# Mutations in a minibinder against a DUF3795 domain-containing protein

The target was a DUF3795 domain-containing protein from Desulfosporosinus.

Target sequence: MDPIKMTSAVCGLFCPSCTVFIATKEEPERLKKIAVTLNQTIEETHCEGCRSIPKTAYCSNCRMIECARQKGIEFCGECEEFPCKEIKTFQALKPHRLDLWQSHQRIKDVGYEQWAREMSEHYSCPKCHTLNSAYDLVCRKCGNDPSCAYVGMNKEAIVSHISKVE

Starting binder sequence: GWVNIRKKVNREKLEELLKDVDEDVAKEVLKVYDEEFEKLFGLFGFEYDEDEEEDEENVEVFDYKMKDGGMIFLDIWKNGNAWVNILKKQ

This is the structural model for those sequences.
Amino acid sequence: MDPIKMTSAVCGLFCPSCTVFIATKEEPERLKKIAVTLNQTIEETHCEGCRSIPKTAYCSNCRMIECARQKGIEFCGECEEFPCKEIKTFQALKPHRLDLWQSHQRIKDVGYEQWAREMSEHYSCPKCHTLNSAYDLVCRKCGNDPSCAYVGMNKEAIVSHISKVE
Amino acid sequence: GWVNIRKKVNREKLEELLKDVDEDVAKEVLKVYDEEFEKLFGLFGFEYDEDEEEDEENVEVFDYKMKDGGMIFLDIWKNGNAWVNILKKQ
């Protein structure tokens, strides 16, 4: 399978900016903390992308992956029912999901390969080019504020959410 | 390109954010906002729990298309919180 498609989620998320994906690839102590929080082994917690095979425990219960498989579509935005109740509530629950509507429109307009290149830039630190998650308020490598364009544009929603969890 | 604006809103702030939106779409969004808050806080059977958690069972999301191909999403939570997403062409 195409490596870019492997990290382009069915729901319109960009896997390389996911905290779990980043931790799997580059931050073993962070992955360990995530595994403890989820009461899982490190192996059960690691993430190689939404479309990875064999399916990790993280992805095996995703209703959107299964729905897309049954309908024979690659992205939720291809569905004639889009935006359905499932994806609307999915987007509303977490502030790292605010790009979903833009992403599905962009994937339709230019394809997932060009969209993924744009997302890579969107989540990259403007100083050191490190990919950051929506929950890295400052760059996880160099400390630049904001960590990436996504965080700069959506800081209010992200900070509001973080404050509730803490 | 496209810009997505996500804001927590009350009635006044929602009206402000909708000022540049197609008039008929803005009216429908405000109508639904008012109807949902009447359901939550009216005298009819709906009870509000101040301590409710943000859960997918506790939100209703409404979507609206704009003439330019943009979208508005209105999220109404059972705890009385509301959020709006406006996807519009820049």
């Amino acid at each position: 399978m195409d490596p870019i498609k492997m990290t382009s989620a069915v729901c319109g998320l960009f896997c390389p900016s996911c905290t779990v994906f980043i931790a799997t690839k580059e931050e073993p102590e962070r992955l360990k903390k995530i595994a403890v929080t989820l009461n899982q082994t490190i192996e059960e917690t690691h993430c190689e992308g939404c479309r990875s095979i064999p399916k990790t425990a993280y992805c095996s219960n995703c209703r959107m992956i299964e729905c897309a498989r049954q309908k024979g579509i690659e992205f939720c935005g291809e569905c004639e029912e889009f935006p359905c109740k499932e994806i609307k509530t999915f987007q509303a629950l977490k502030p790292h999901r605010l790009d979903l509507w833009q992403s599905h429109q962009r994937i339709k307009d230019v394809g997932y390969e060009q969209w993924a290149r744009e997302m890579s830039e969107h989540y990259s630190c403007p100083k050191c080019h490190t990919l950051n998650s929506a929950y890295d308020l400052v760059c996880r490598k160099c400390g630049n504020d904001p960590s990436c364009a996504y965080v700069g544009m959506n800081k209010e929603a992200i900070v509001s959410h973080i404050s509730k969890v803490e | 390109g496209w810009v997505n604006i996500r804001k927590k809103v009350n009635r006044e702030k929602l009206e402000e954010l909708l000022k540049d939106v197609d008039e008929d779409v803005a009216k429908e969004v405000l109508k639904v906002y008012d109807e949902e808050f009447e359901k939550l806080f009216g005298l009819f059977g709906f009870e509000y729990d101040e301590d409710e958690e943000e859960d997918e069972e506790n939100v209703e999301v409404f979507d609206y298309k704009m003439k330019d191909g943009g979208m508005i999403f209105l999220d109404i939570w059972k705890n009385g919180n509301a959020w709006v997403n406006i996807l519009k062409k820049q």

All structures and binding outcomes described here were predicted computationally rather than measured.

## Round 1: F73Y/W77K

With F73Y/W77K, the binder was predicted to bind far less avidly than the starting design, which remained the reference (the best design so far). In the binder's third strand, Phe73 had rested against target Pro83, Lys88 and Trp101, and Trp77 against target Leu93. The variant could not be placed reliably on the target. Both mutations added polarity to largely nonpolar contacts, a plausible cost that could not be divided between them.

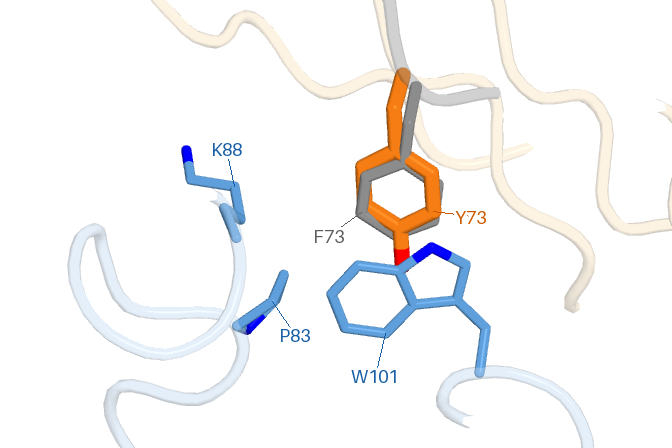
F73Y overlaid on the earlier pose, with the old side chain gray, the new one orange and target Pro83, Lys88 and Trp101 blue. In every panel, a dashed line is a polar contact in that particular model; only those that persist from model to model count as bonds in the text.

## Round 2: D63N/F73Y

The modelled interaction between the target and the D63N/F73Y variant suffered greatly. Asp63, in the binder's second strand, had touched target Pro83 and formed a salt bridge with target Lys88. Asparagine removed the charge needed for that bridge, while tyrosine added a hydroxyl beside the same patch. Either could explain why no dependable pose emerged.

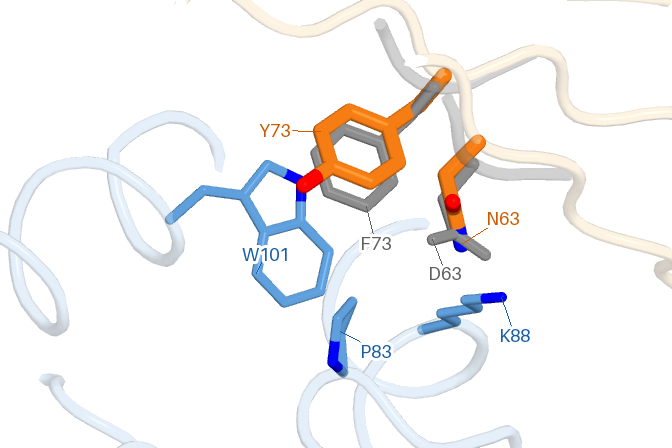
D63N and F73Y with target Pro83, Lys88 and Trp101.

## Round 3: F73M

Binding was computed for F73M, which hurt it and left the binder's position uncertain. Methionine kept the site hydrophobic, so the loss suggested that target Pro83, Lys88 and Trp101 favored a flat, rigid ring over a flexible chain.

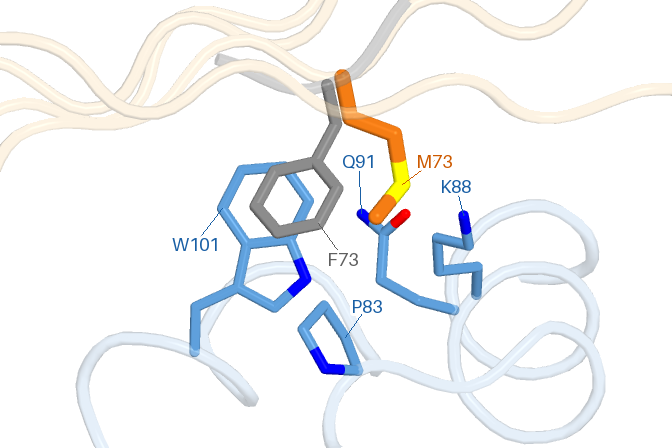
F73M with target Pro83, Lys88, Gln91 and Trp101.

## Round 4: R6F/F73Y

The complex with the R6F/F73Y variant was predicted to be less tight than the reference complex. Arg6, in the binder's first strand, had lain against target Leu98, but the variant's contacts could not be assigned. Every variant containing Tyr73 had fared poorly, hinting at an unwelcome hydroxyl, although F73Y was never tested alone.

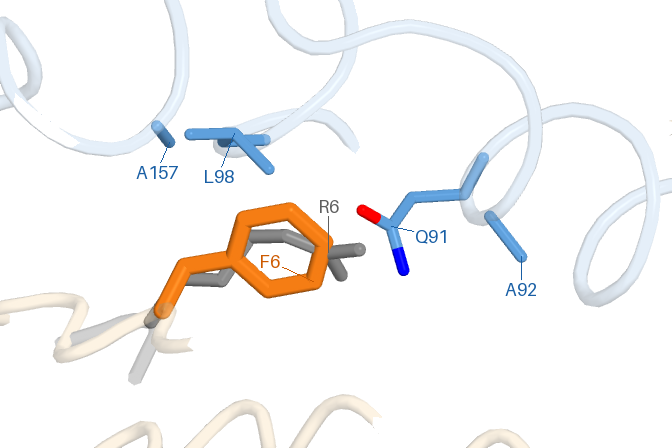
R6F with target Gln91, Ala92, Leu98 and Ala157.

## Round 5: D75E

With D75E, the binder was expected to bind far more avidly. In its third strand, Asp75 had only grazed target Ala92, whereas Glu75 packed against it. The charge was unchanged, so the extra methylene probably helped by adding reach.

Elsewhere, binder Trp2 exchanged a backbone hydrogen bond to target Gln102 and contact with Gln105 for packing against Trp101 and Gln102. Binder Glu56 also came near the like charge of target Glu86. This variant became the reference.

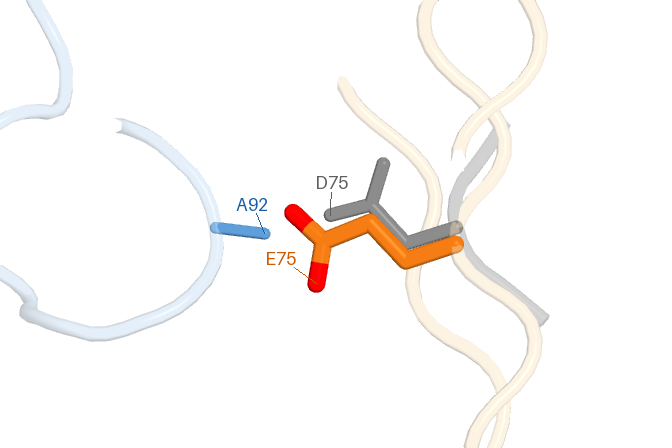
D75E with target Ala92.

## Round 6: V59D

The predicted interaction with the V59D variant suffered severely. Val59, in the binder's second strand, had sat against target Thr89, and no credible pose was found with aspartate. Burying a carboxylate in place of a small hydrophobic group probably cost hydration without supplying a partner charge.

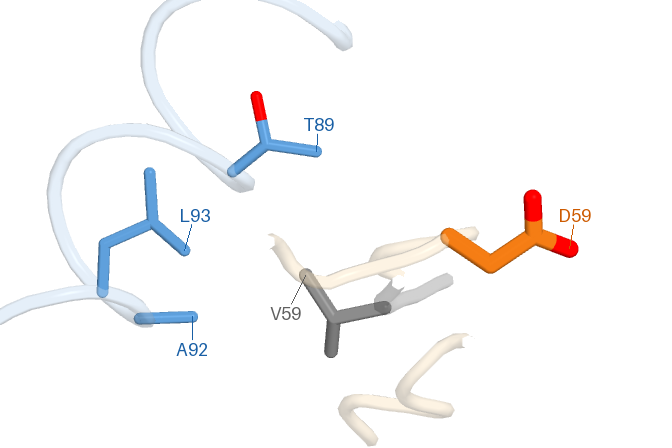
V59D overlaid on the earlier pose, with target Thr89, Ala92 and Leu93.

## Round 7: E56I/M71F

Binding was modelled for E56I/M71F, which hurt it badly. The binder's loop residue Glu56 had formed a salt bridge with target Arg63, and its third-strand Met71 had leaned on target Trp101. The variant had no reliable placement. Any relief from repulsion by target Glu86 was apparently outweighed by loss of the bridge, a poorly fitting ring at binder position 71, or both.

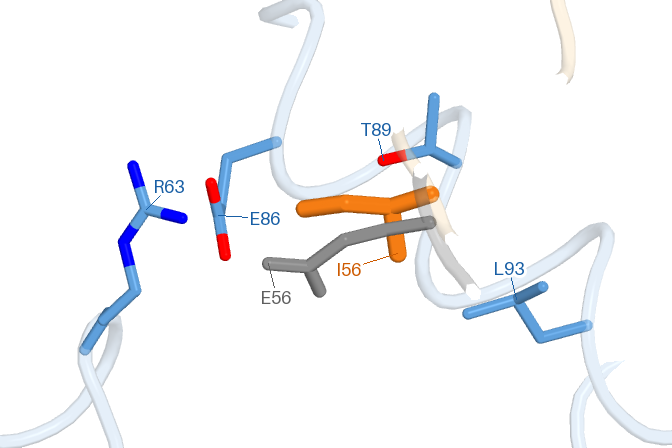
E56I with target Arg63, Glu86, Thr89 and Leu93.

## Round 8: R6E

The computed complex with the R6E variant was far less tight than the reference complex, and its geometry was uncertain. The long side chain of binder Arg6 had packed against target Leu98. Glutamate both shortened it and reversed its charge, and either change may have mattered.

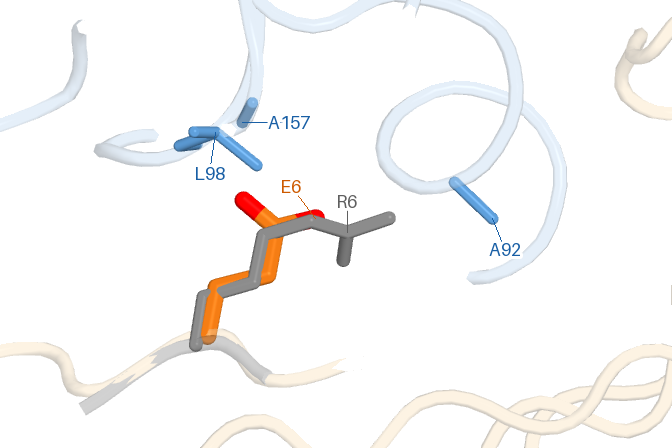
R6E overlaid on the earlier pose, with target Ala92, Leu98 and Ala157.

## Round 9: R6F/E56D

With R6F/E56D, the binder was predicted to bind much less avidly. Binder Phe6 retained contact with target Leu98 and also reached Ala157 and Lys164. Binder Asp56, however, lost the salt bridge to target Arg63 and merely brushed Thr89, while binder Phe73 lost contact with target Gln91. Aspartate may have been too short for the bridge, although a penalty from Phe6 could not be excluded.

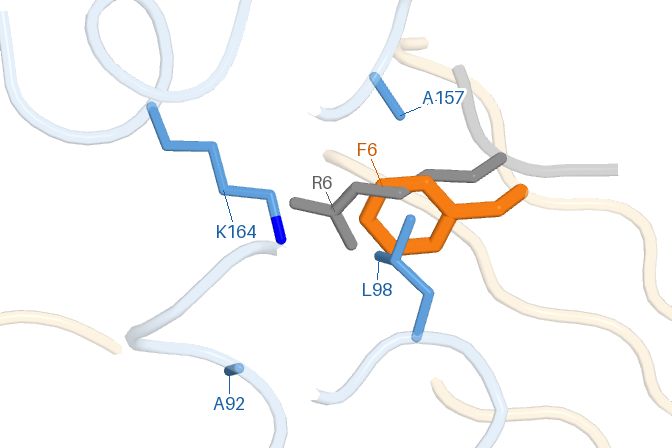
R6F with target Ala92, Leu98, Ala157 and Lys164.

## Round 10: D63V

The modelled interaction with the D63V variant suffered heavily, and no trustworthy pose remained. Valine could offer packing to target Pro83 and Lys88, but could not replace the salt bridge from binder Asp63 to that lysine. This single mutation suggested that the acidic group mattered, consistent with round 2.

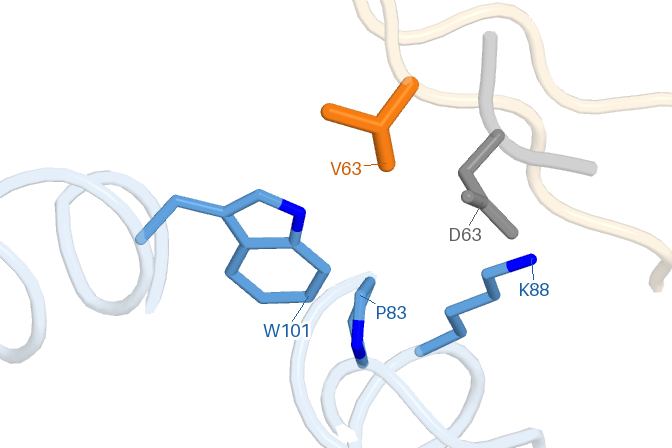
D63V with target Pro83, Lys88 and Trp101.

## Round 11: N4S

Binding was computed for N4S, which weakened it sharply. In the binder's first strand, Asn4 had lightly touched target Leu98 and Gln102, whereas Ser4 settled against Gln102. Binder Trp2 and Met71 both left target Trp101, meeting Gln105 and Pro83 respectively, and binder Lys7 lost its salt bridge to target Glu156. Despite its light contacts, asparagine may have kept the surrounding interface aligned.

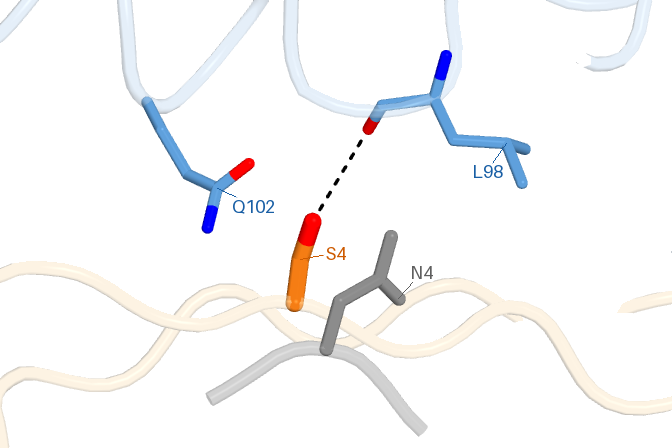
N4S with target Leu98 and Gln102.

## Round 12: E54I/F73K

The complex with the E54I/F73K variant was predicted to be far looser than the reference complex and had no well-defined arrangement. Isoleucine could not maintain the salt bridge from the binder's loop residue Glu54 to target Lys94. Binder Lys73 put a positive charge where a ring had met target Pro83, Lys88, Gln91 and Trp101. Both changes were plausibly harmful.

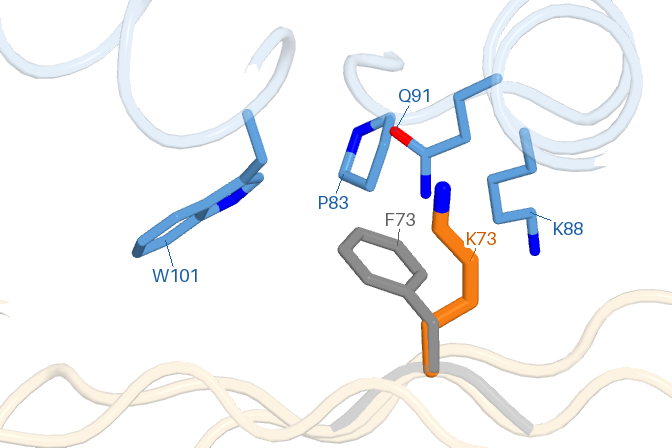
F73K overlaid on the earlier pose, with target Pro83, Lys88, Gln91 and Trp101.

## Round 13: V61E/M71Y

With V61E/M71Y, the binder was expected to bind far less avidly. Its second-strand Val61 had made a backbone hydrogen bond to target Lys88 and nestled against Lys88 and Thr89. The variant could not be positioned with confidence. A charge at this close contact, or a bulky replacement for binder Met71 beside target Trp101, may have spoiled the fit.

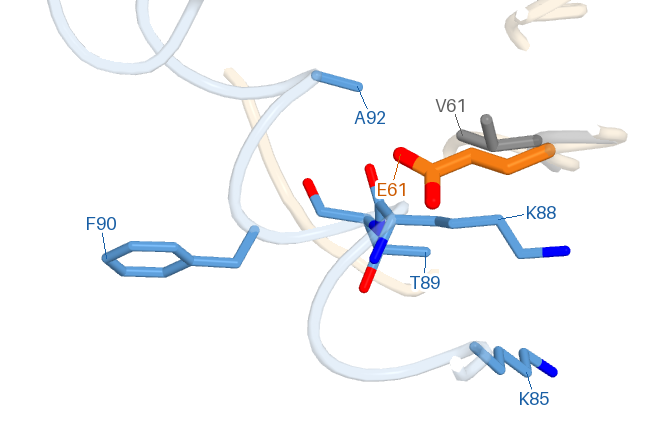
V61E overlaid on the earlier pose, with target residues including Lys88, Thr89 and Ala92.

## Round 14: M66K/N85Q

The predicted interaction with the M66K/N85Q variant benefited. Binder position 66, in the second strand, made no lasting target contact with either side chain. In the binder's fourth strand, Asn85 had skimmed target Leu98, and the longer Gln85 also grazed Gln91 and Ala92. Binder Val3 gained packing against target Met153, while binder Asp63 lost contact with target Pro83. These modest shifts did not establish which mutation helped, and both entered the reference.

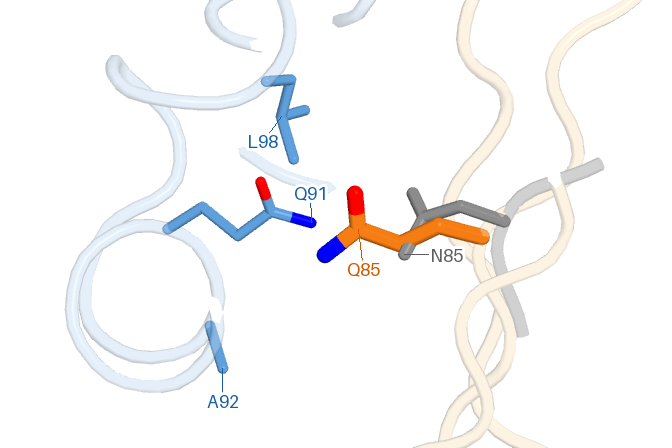
N85Q with target Gln91, Ala92 and Leu98.

## Round 15: V61I

Binding was modelled for V61I, which hurt it greatly. Binder Ile61 still touched target Lys88, but lost valine's backbone hydrogen bond to it and the packing against target Thr89. Binder Glu56 gained contact with that threonine, and binder Val3 parted from target Met153. The site appeared too snug for even one additional carbon.

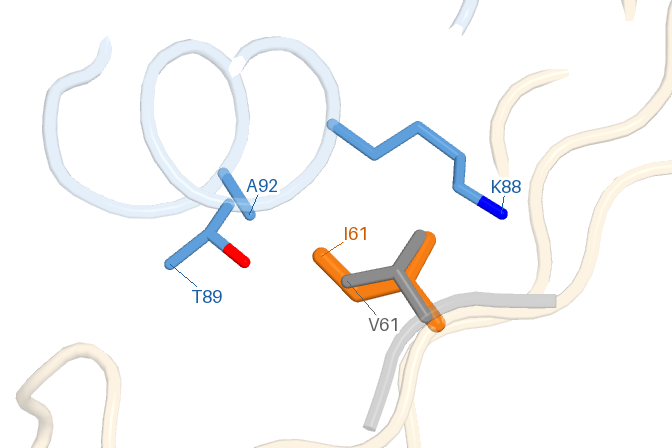
V61I with target Lys88, Thr89 and Ala92.

## Round 16: L43E/E57K

The computed complex with the L43E/E57K variant was tighter than the reference complex. Neither of these binder loop positions steadily touched the target, before or after mutation. Binder Glu54, however, regained a salt bridge to target Lys94 and added a hydrogen bond to His161. The benefit was presumably indirect, perhaps through loop shape or charge distribution. The two mutations were carried forward together.

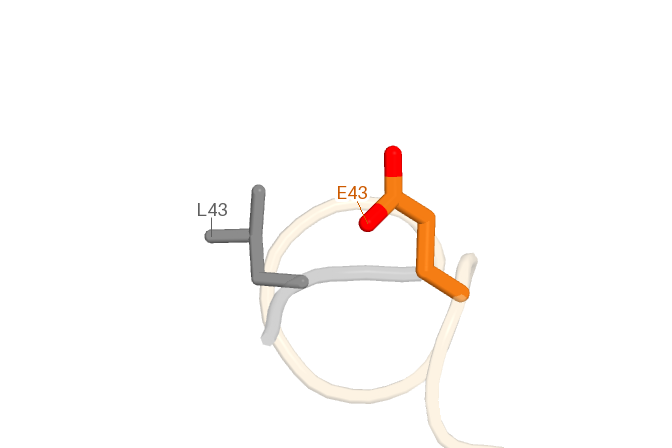
L43E with the old binder overlaid on the new pose and no target residue near enough to draw.

## Round 17: N10S

With N10S, the binder was predicted to bind much as before. Neither asparagine nor serine made persistent target contact from this binder loop, consistent with the neutral outcome. The mutation was not retained.

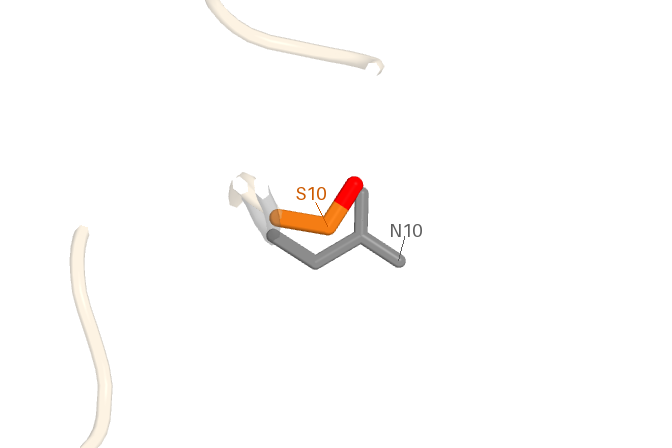
N10S, with no target residue near enough to draw.

## Final design: L43E/E57K/M66K/D75E/N85Q

The best design was the reference established in round 16. It had a confidently modelled interface and was predicted to bind far better than the starting design.

Final binder sequence: GWVNIRKKVNREKLEELLKDVDEDVAKEVLKVYDEEFEKLFGEFGFEYDEDEEEDEKNVEVFDYKKKDGGMIFLEIWKNGNAWVQILKKQ

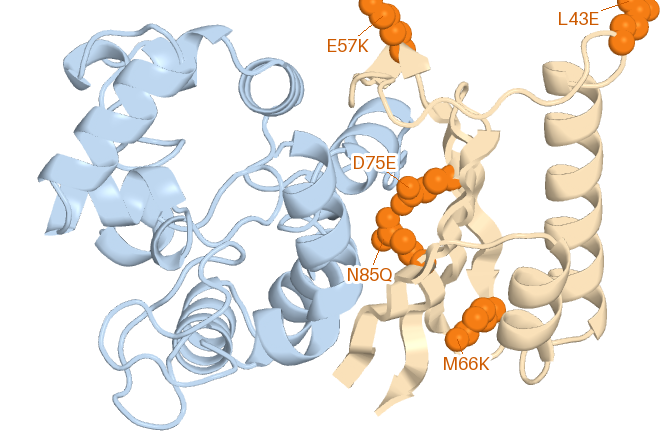
The final complex, with the target pale blue, the binder pale orange and side chains changed from the start as orange spheres.

The predictions favored binder strands presenting a closely fitted, largely hydrophobic face. Phenylalanine at binder position 73 suited target Pro83, Lys88, Gln91 and Trp101, and binder Trp2, Met71 and Leu87 also gathered around that tryptophan. Small valines at binder positions 59 and 61 fitted against target Thr89, with Val61 preserving its backbone hydrogen bond to target Lys88. Binder Trp77 covered target Leu93, while binder Asn4 and Arg6 engaged target Leu98, the asparagine hydrogen bonding to its backbone. The clearest single gain came from lengthening the acid at binder position 75 to glutamate, beside target Ala92.

Around this face, the predictions favored complementary charges: binder Asp63 with target Lys88, binder Glu56 with target Arg63, binder Glu54 with target Lys94 and Lys164, and binder Lys7 with target Glu156. On the binder, they argued against replacing Phe73, adding charge at Val59, enlarging Val61, shortening Asn4, reversing the charge of Arg6 or removing the bridging acids, although Glu54 and Glu56 were changed only alongside other residues. Every predicted improvement came from positions that had previously made little or no contact with the target.